Side chains at the interface of a minibinder and ribosomal protein uL24

The binder covers a surface of large ribosomal subunit protein uL24 that is built mainly from strands and loops, with hydrophobic side chains lying among charged and polar ones. It is a minibinder of 68 residues and three helices. All complexes described here are models, and the outcomes are predictions drawn from them, not measurements.

Target sequence: MAAKIKKGDLVQVITGAKAERGGDRGKQGKVLRVFTDTNRVLVEGINRVTKHTRVGQSQRGTKTGGIEVVEAPIHISNVALVDPSTKKPTRVGFRLDTVEKNGVKKTVRIRVSKSSGKDI

Starting binder sequence: GGPSDSARDWDSELEEIIARAERILGRRASRRERRIYEAFLADFANREKRFPEPAEAEAFIRRLAAAQ

Folding the sequences together gives this model.
């Protein structure tokens, strides 16, 4: 059972070409945004693509925009959650905790790294 | 740009594809169609390492419409 990836999580790319061969496999990055409808995440420094930046046309009517490199989302099947304390990919479990607000107890689910036992 | 710029760039590219589709089709894109366009953009970008040109987006839009 895979835990839901959230904005701010540290993840590692587990598919594709290795980093030393120009790919992303093995790189770690922070999740910047989650796209729940398509099961994708935008990860800092990962899946970089080129974008032609539109700018005003020159006096000759030619395009004068630049080329930028930006991240594009990848499918969540390509990443694993990283335990921030060990910096290694980990499976995620849950523990129940009870908090009390105004005399009312409420049960919450807390993500826990199975490798370290620490909360994520 | 930085990481926040990438999220804005993504949103802008997707909305341009959706706007183009709505102009071509003469109607609003459904939620299902918007998800399909987003998947197209993501798959294209991952494969080609760039965003699609307008003609490439239009070709996809027309193929999707013909399949419905």
């Amino acid at each position: 059972m895979a835990a839901k990836i959230k904005k701010g999580d540290l993840v590692q790319v587990i598919t594709g070409a290795k980093a030393e061969r120009g790919g992303d496999r093995g790189k770690q990055g922070k999740v910047l945004r989650v796209f729940t409808d398509t099961n994708r995440v935008l990860v800092e420094g990962i899946n970089r693509v080129t974008k032609h930046t539109r700018v005003g046309q020159s006096q000759r009517g030619t395009k004068t925009g630049g080329i930028e490199v930006v991240e594009a989302p990848i499918h969540i099947s390509n990443v694993a959650l990283v335990d921030p304390s060990t910096k290694k990919p980990t499976r995620v479990g849950f523990r129940l905790d009870t908090v009390e607000k105004n005399g009312v107890k409420k049960t919450v689910r807390i993500r826990v790294s199975k490798s370290s036992g620490k909360d994520i | 740009g930085g990481p926040s710029d990438s999220a804005r760039d993504w949103d802008s590219e997707l909305e341009e594809i959706i706007a183009r589709a709505e102009r071509i089709l003469g109607r609003r894109a459904s939620r299902r169609e918007r998800r399909i366009y987003e998947a197209f953009l993501a798959d294209f970008a991952n494969r080609e390492k760039r965003f699609p040109e307008p003609a490439e987006a239009e070709a996809f839009i027309r193929r999707l419409a013909a399949a419905q």

Each variant is made from the best design so far and compared with it, beginning with the starting design.

The first substitution is F51->N, in a binder loop where the phenylalanine rests against target V49, K51 and V70. Binding after F51->N is predicted to be weaker. The variant has no reliably modelled position on the target, so its contacts cannot be read. A small polar amide is probably a poor replacement for a ring that covers valines and the carbon chain of a lysine. The binder keeps F51.

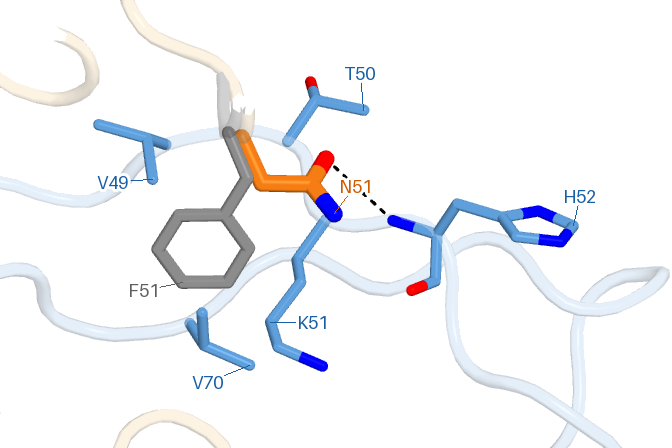
F51->N beside target V49, K51 and V70, with the old side chain in gray, the new one in orange and target residues in blue. Throughout, dashed lines are the polar contacts of just the one model drawn; the discussion ignores those that don't recur across predictions.

D9->V changes an aspartate in binder helix 1 that forms a salt bridge with target K51 but also lies near the negative charge of target E68. Introduced into the binder, D9->V gives an improved predicted affinity. The valine lies against target K51 and V70. Hydrophobic contact and relief from repulsion seem to outweigh the lost salt bridge, and V9 is carried forward.

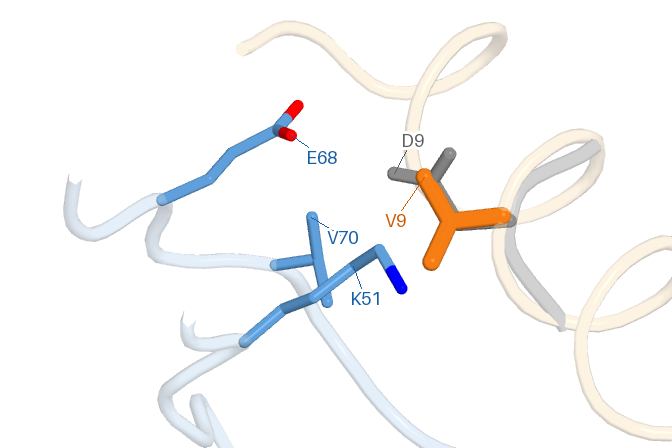
D9->V with target K51, E68 and V70.

In helix 2, A42->K replaces an alanine that sits against target R40. One would expect this variant to bind far more weakly than the best design so far. The lysine hydrogen-bonds to target T38 and touches R40 and P73. Although hydrogen bonds also appear elsewhere, binder R31 and R35 lose their hold on target D37, and binder S6 its packing against target E71. A long positive side chain beside an arginine may force the binder to shift, so A42 stays.

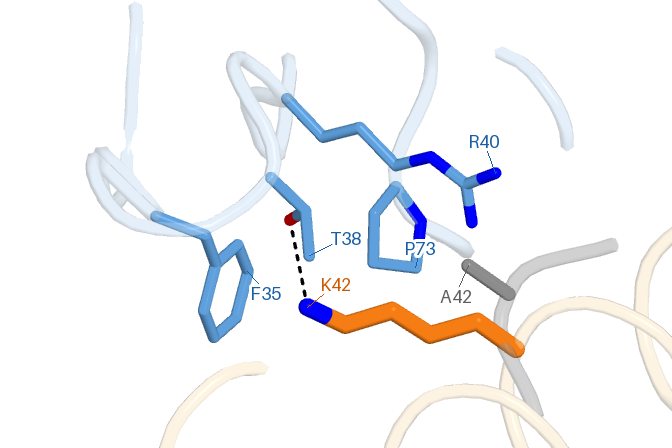
A42->K with target F35, T38, R40 and P73.

V9->L/E38->N alters the valine that touches target K51 and V70, along with a helix 2 glutamate that touches target T38. The computed result for this pair is much weaker binding. L9 retains target K51 but loses V70, N38 only grazes target F35, and the salt bridge from binder R31 to target D37 disappears. Leucine may fit less well, or asparagine may be too short, but the effects cannot be separated. Neither is kept.

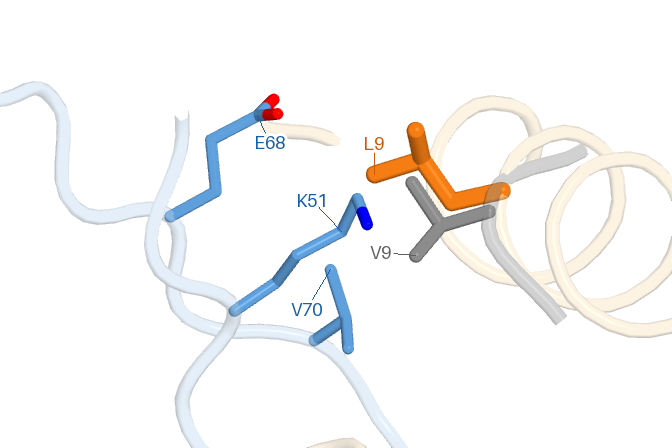
V9->L with target K51, E68 and V70.

K49->Y changes a binder loop residue that hydrogen-bonds to target N47 and, through its backbone, to target T50. All told, the variant is predicted to bind far more weakly, and the model gives it no dependable placement. Tyrosine has the same backbone groups, so one possibility is that its bulky ring disturbs the loop shape that presents them. K49 is retained.

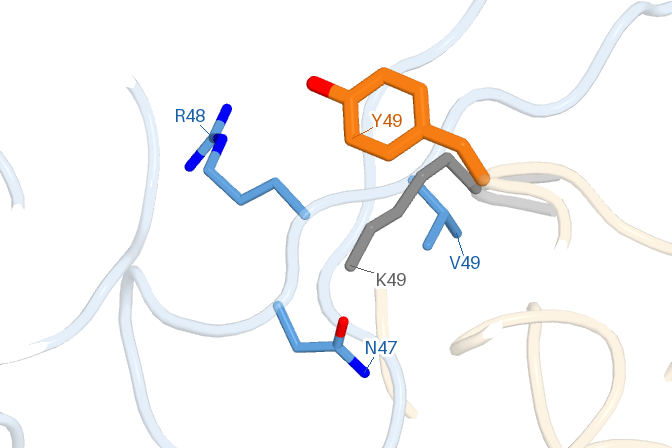
K49->Y, laid onto the earlier design's pose, with target N47, R48 and V49.

A7->W replaces a helix 1 alanine that lies just within reach of target R33 and L42. The modelled interaction loses a great deal of strength against the best design so far. The tryptophan leans on target R33, but binder P3 leaves target L32 and binder K49 loses its hydrogen bond to target N47. The large ring probably makes room for itself by displacing the binder, and it is not adopted.

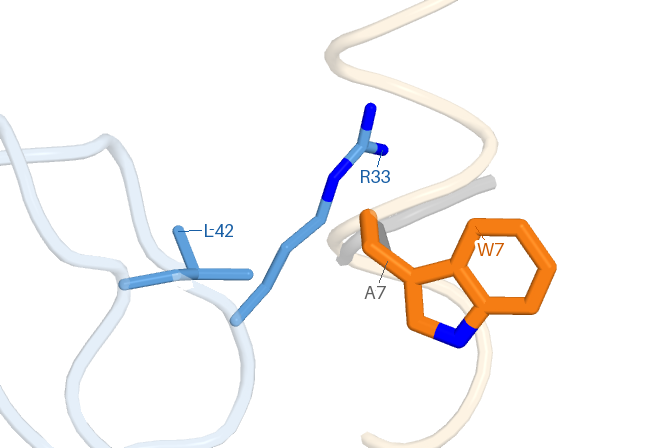
A7->W with target R33 and L42.

A66->R lies in helix 3, where the alanine makes no lasting contact with the target. Predicted binding after A66->R is about the same. The arginine finds no steady partner either, which is likely why so large a change in size and charge matters so little. The design keeps A66.

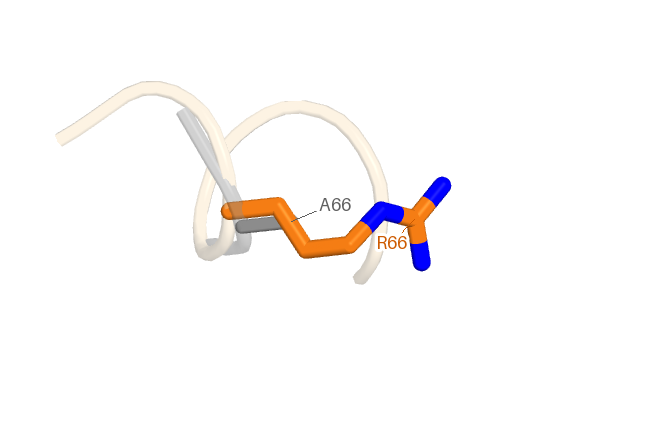
A66->R, with the old binder laid onto the new pose and no target residue near enough to draw.

A7->K returns to the alanine at the edge of target R33 and L42. This substitution gives a predicted affinity that is compromised. The lysine presses against target R33, bringing like charges together. Binder R8 gains a salt bridge with target E68, but binder R31 loses its bridge to target D37, and binder K49 a backbone hydrogen bond to target T50. Since neutral tryptophan also fares poorly, size may be the shared problem, with repulsion contributing here. A7 stays.

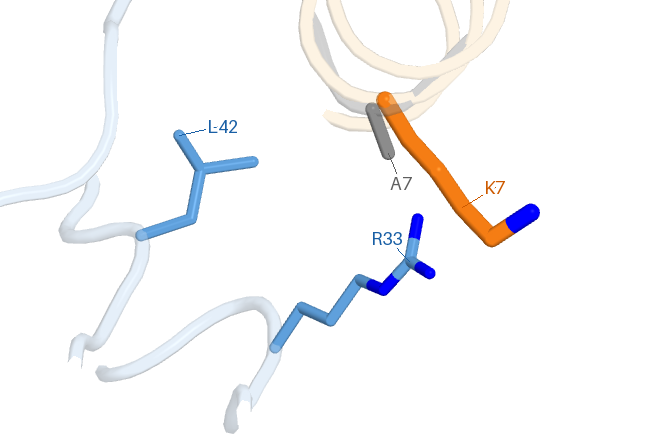
A7->K with target R33 and L42.

W10->K/N46->H changes a helix 1 tryptophan that lies on target F35 and P73, and a helix 2 asparagine that brushes target N47. One would expect this variant to bind much more weakly than the best design so far. No trustworthy arrangement of the complex emerges. Putting a charge on a hydrophobic patch is a plausible cause, though the pair does not isolate it. Both substitutions are set aside.

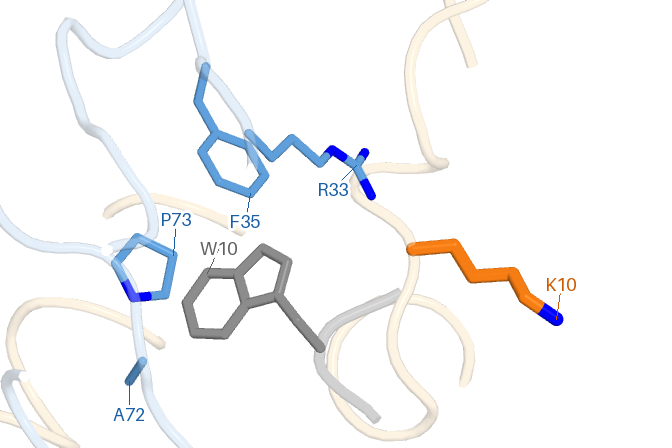
W10->K, laid onto the earlier design's pose, with target R33, F35, A72 and P73.

W10->F changes that same tryptophan over target F35 and P73, this time alone. Here the computed result is tighter binding. The phenylalanine preserves both contacts, while binder E38 comes to rest on target F35 and binder A42 loses touch with target R40. The smaller ring may cover the patch while letting its neighbours settle more comfortably. F10 joins V9 in the best design so far.

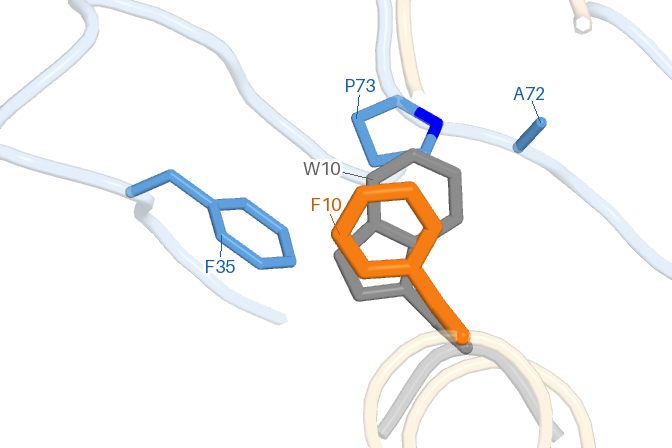
W10->F with target F35, A72 and P73.

N46->E replaces the helix 2 asparagine, which now sits against target N47. All told, the variant is predicted to bind about as before. Glutamate touches the same residue and gains no salt bridge, suggesting that a negative charge has little to offer here. N46 remains.

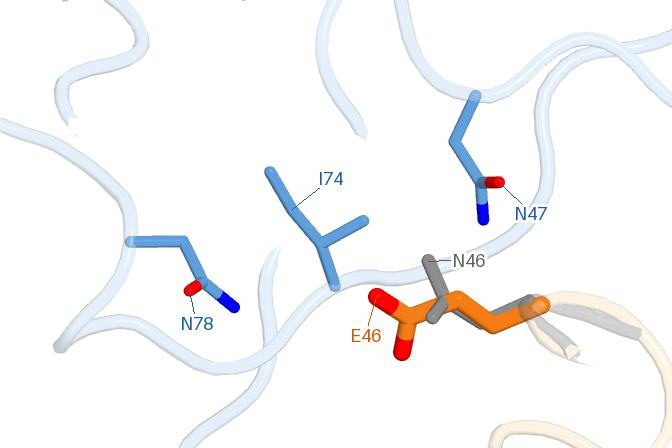
N46->E with target N47, I74 and N78.

D5->R/N46->H changes a helix 1 aspartate close to the like charge of target E68, together with the asparagine beside target N47. The modelled interaction gains strength over the best design so far. R5 forms a salt bridge with target E68, and H46 reaches target I74 as well as N47. Binder S6 also gains contact with target L42, while binder P3 leaves target L32. Turning repulsion into attraction is an appealing explanation, but the histidine's wider contact may help too, and neither can be credited alone. Both are carried forward.

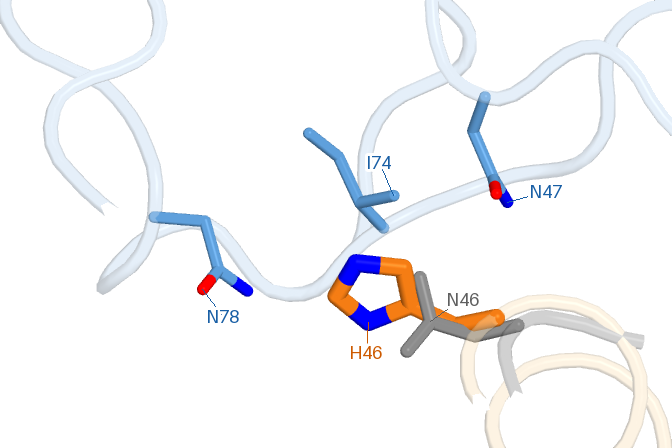
N46->H with target N47, I74 and N78.

V9->M/K49->I replaces the valine against target K51 and V70 and the loop lysine that hydrogen-bonds to target N47 and T50. Binding after these substitutions is predicted to be far weaker, and the binder's position becomes uncertain. Methionine may be too long for the valine's site, or isoleucine, which branches next to the backbone, may suit the loop poorly. Either or both could be responsible, and neither is kept.

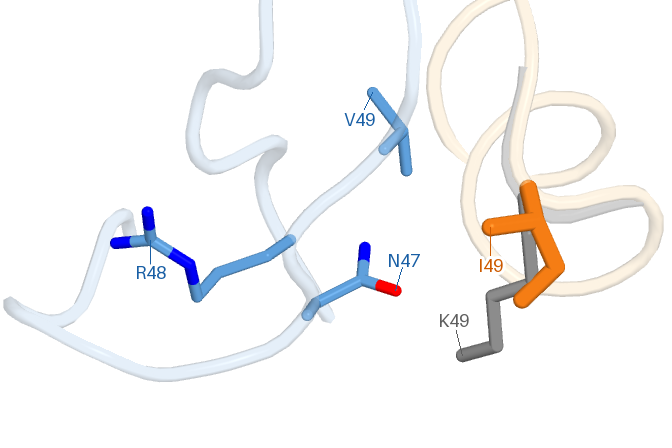
K49->I, laid onto the earlier design's pose, with target N47, R48 and V49.

R50->K changes a loop arginine in only glancing contact with target V49 and T50. Introduced into the binder, it leaves the predicted affinity roughly conserved. Lysine keeps the charge and the same faint contacts, so the arginine's guanidinium group seems to add nothing special. R50 stays.

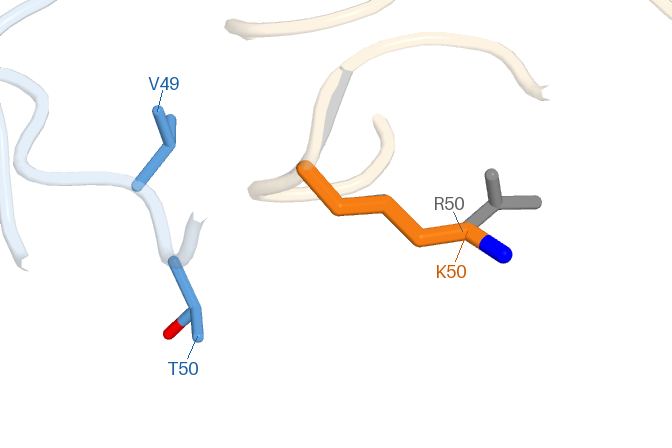
R50->K with target V49 and T50.

F10->N replaces the helix 1 ring that covers target F35 and P73. One would expect this variant to bind far more weakly than the best design so far. The model cannot place it with any certainty. Tryptophan and phenylalanine both sit on this patch, whereas the variants with asparagine or lysine lack a well-defined complex, which points to a need for hydrophobic surface. F10 is retained.

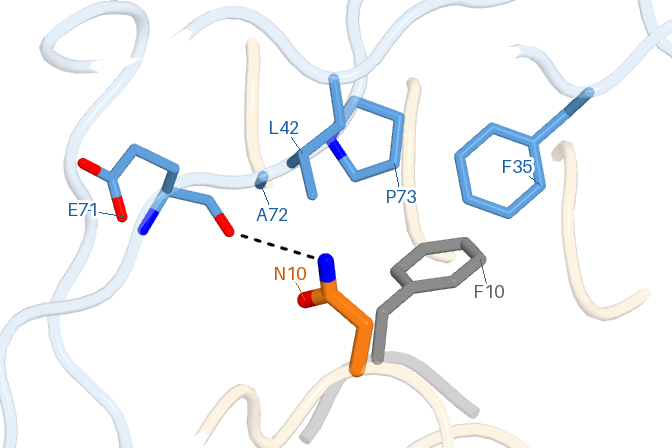
F10->N with target F35, L42, E71, A72 and P73.

H46->K changes the histidine lying against target N47 and I74. Computed binding is essentially unaltered. Lysine makes the same contacts, while binder S4 meets target L32 and binder S6 parts from target L42. Taken with the glutamate variant, this suggests a position that cares little about charge. The design keeps H46.

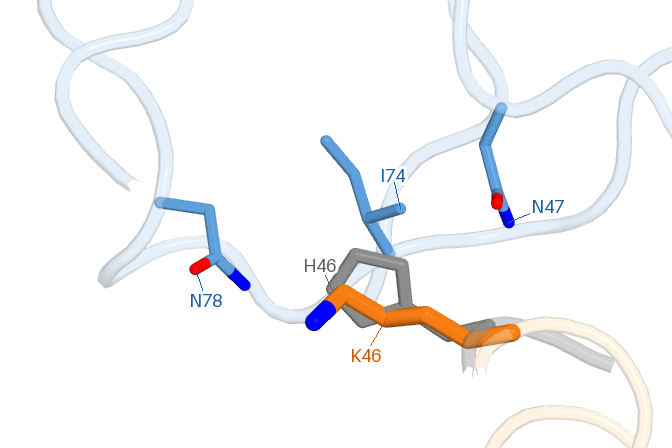
H46->K with target N47, I74 and N78.

A45->I/K49->L alters a helix 2 alanine that skims target N47, V49 and A72, and the lysine that hydrogen-bonds to target N47 and T50. All told, the variant is predicted to bind about as well as the best design so far. I45 settles against target V49 and A72. L49 lacks the lysine's hydrogen bonds and only brushes target N47 and V49, and binder H46 loses contact with N47. New hydrophobic packing may offset these losses, or leucine may simply suit the loop better than tyrosine or isoleucine. The pair is not carried forward.

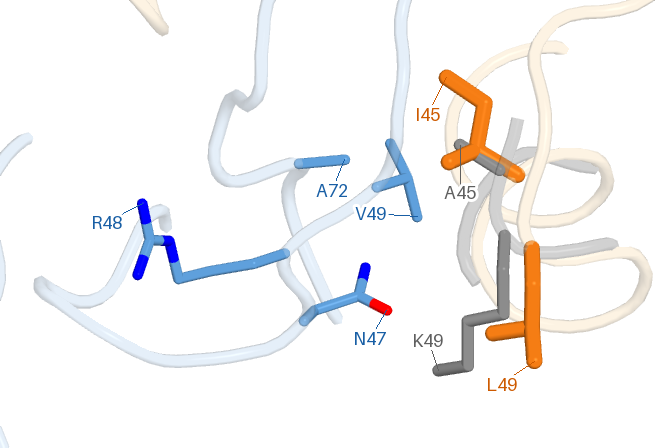
A45->I/K49->L with target N47, R48, V49 and A72.

The best design overall carries D5->R/D9->V/W10->F/N46->H and is predicted to bind far better than the start, with a confidently modelled interface.

Final binder sequence: GGPSRSARVFDSELEEIIARAERILGRRASRRERRIYEAFLADFAHREKRFPEPAEAEAFIRRLAAAQ

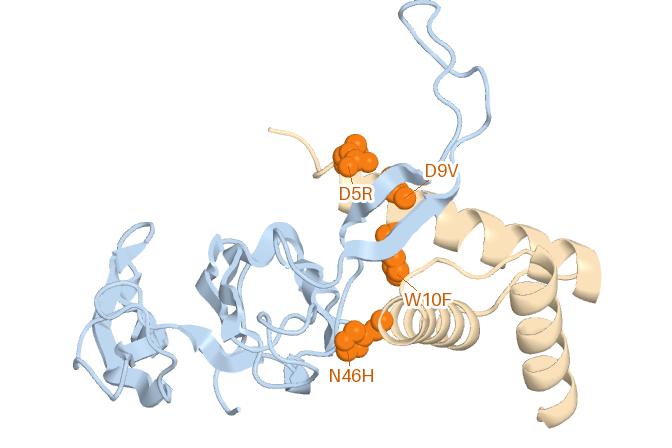
The final complex, with the target in pale blue, the binder in pale orange and the side chains that differ from the start as orange spheres.

Against this target, the predictions favor hydrophobic side chains of well-matched size. Binder position 10 does best with an aromatic ring over target F35 and P73, phenylalanine ahead of tryptophan. Valine at 9 and phenylalanine at 51 share the surface around target K51 and V70. Longer residues at 9 fare poorly, though they appear only alongside other substitutions.

Around these contacts, the favored design matches the target's charges: binder R5, D11, E13, R31 and D43 pair with target E68, R33, K51, D37 and R40, respectively, although no variant isolates any of these bridges. Binder S6 and E38 hydrogen-bond to target E71 and T38. Lysine at 49, linking the loop to target N47 and T50, is the safest choice, with leucine tolerated in the company of isoleucine at 45. Positions 46, 50 and 66 show room for variation.

The predictions argue against polar replacements for the rings at binder positions 10 and 51, against acidic residues close to target E68, and against bulky or positive side chains at 7 and lysine at 42, where alanine appears better suited to the space beside the target's arginines.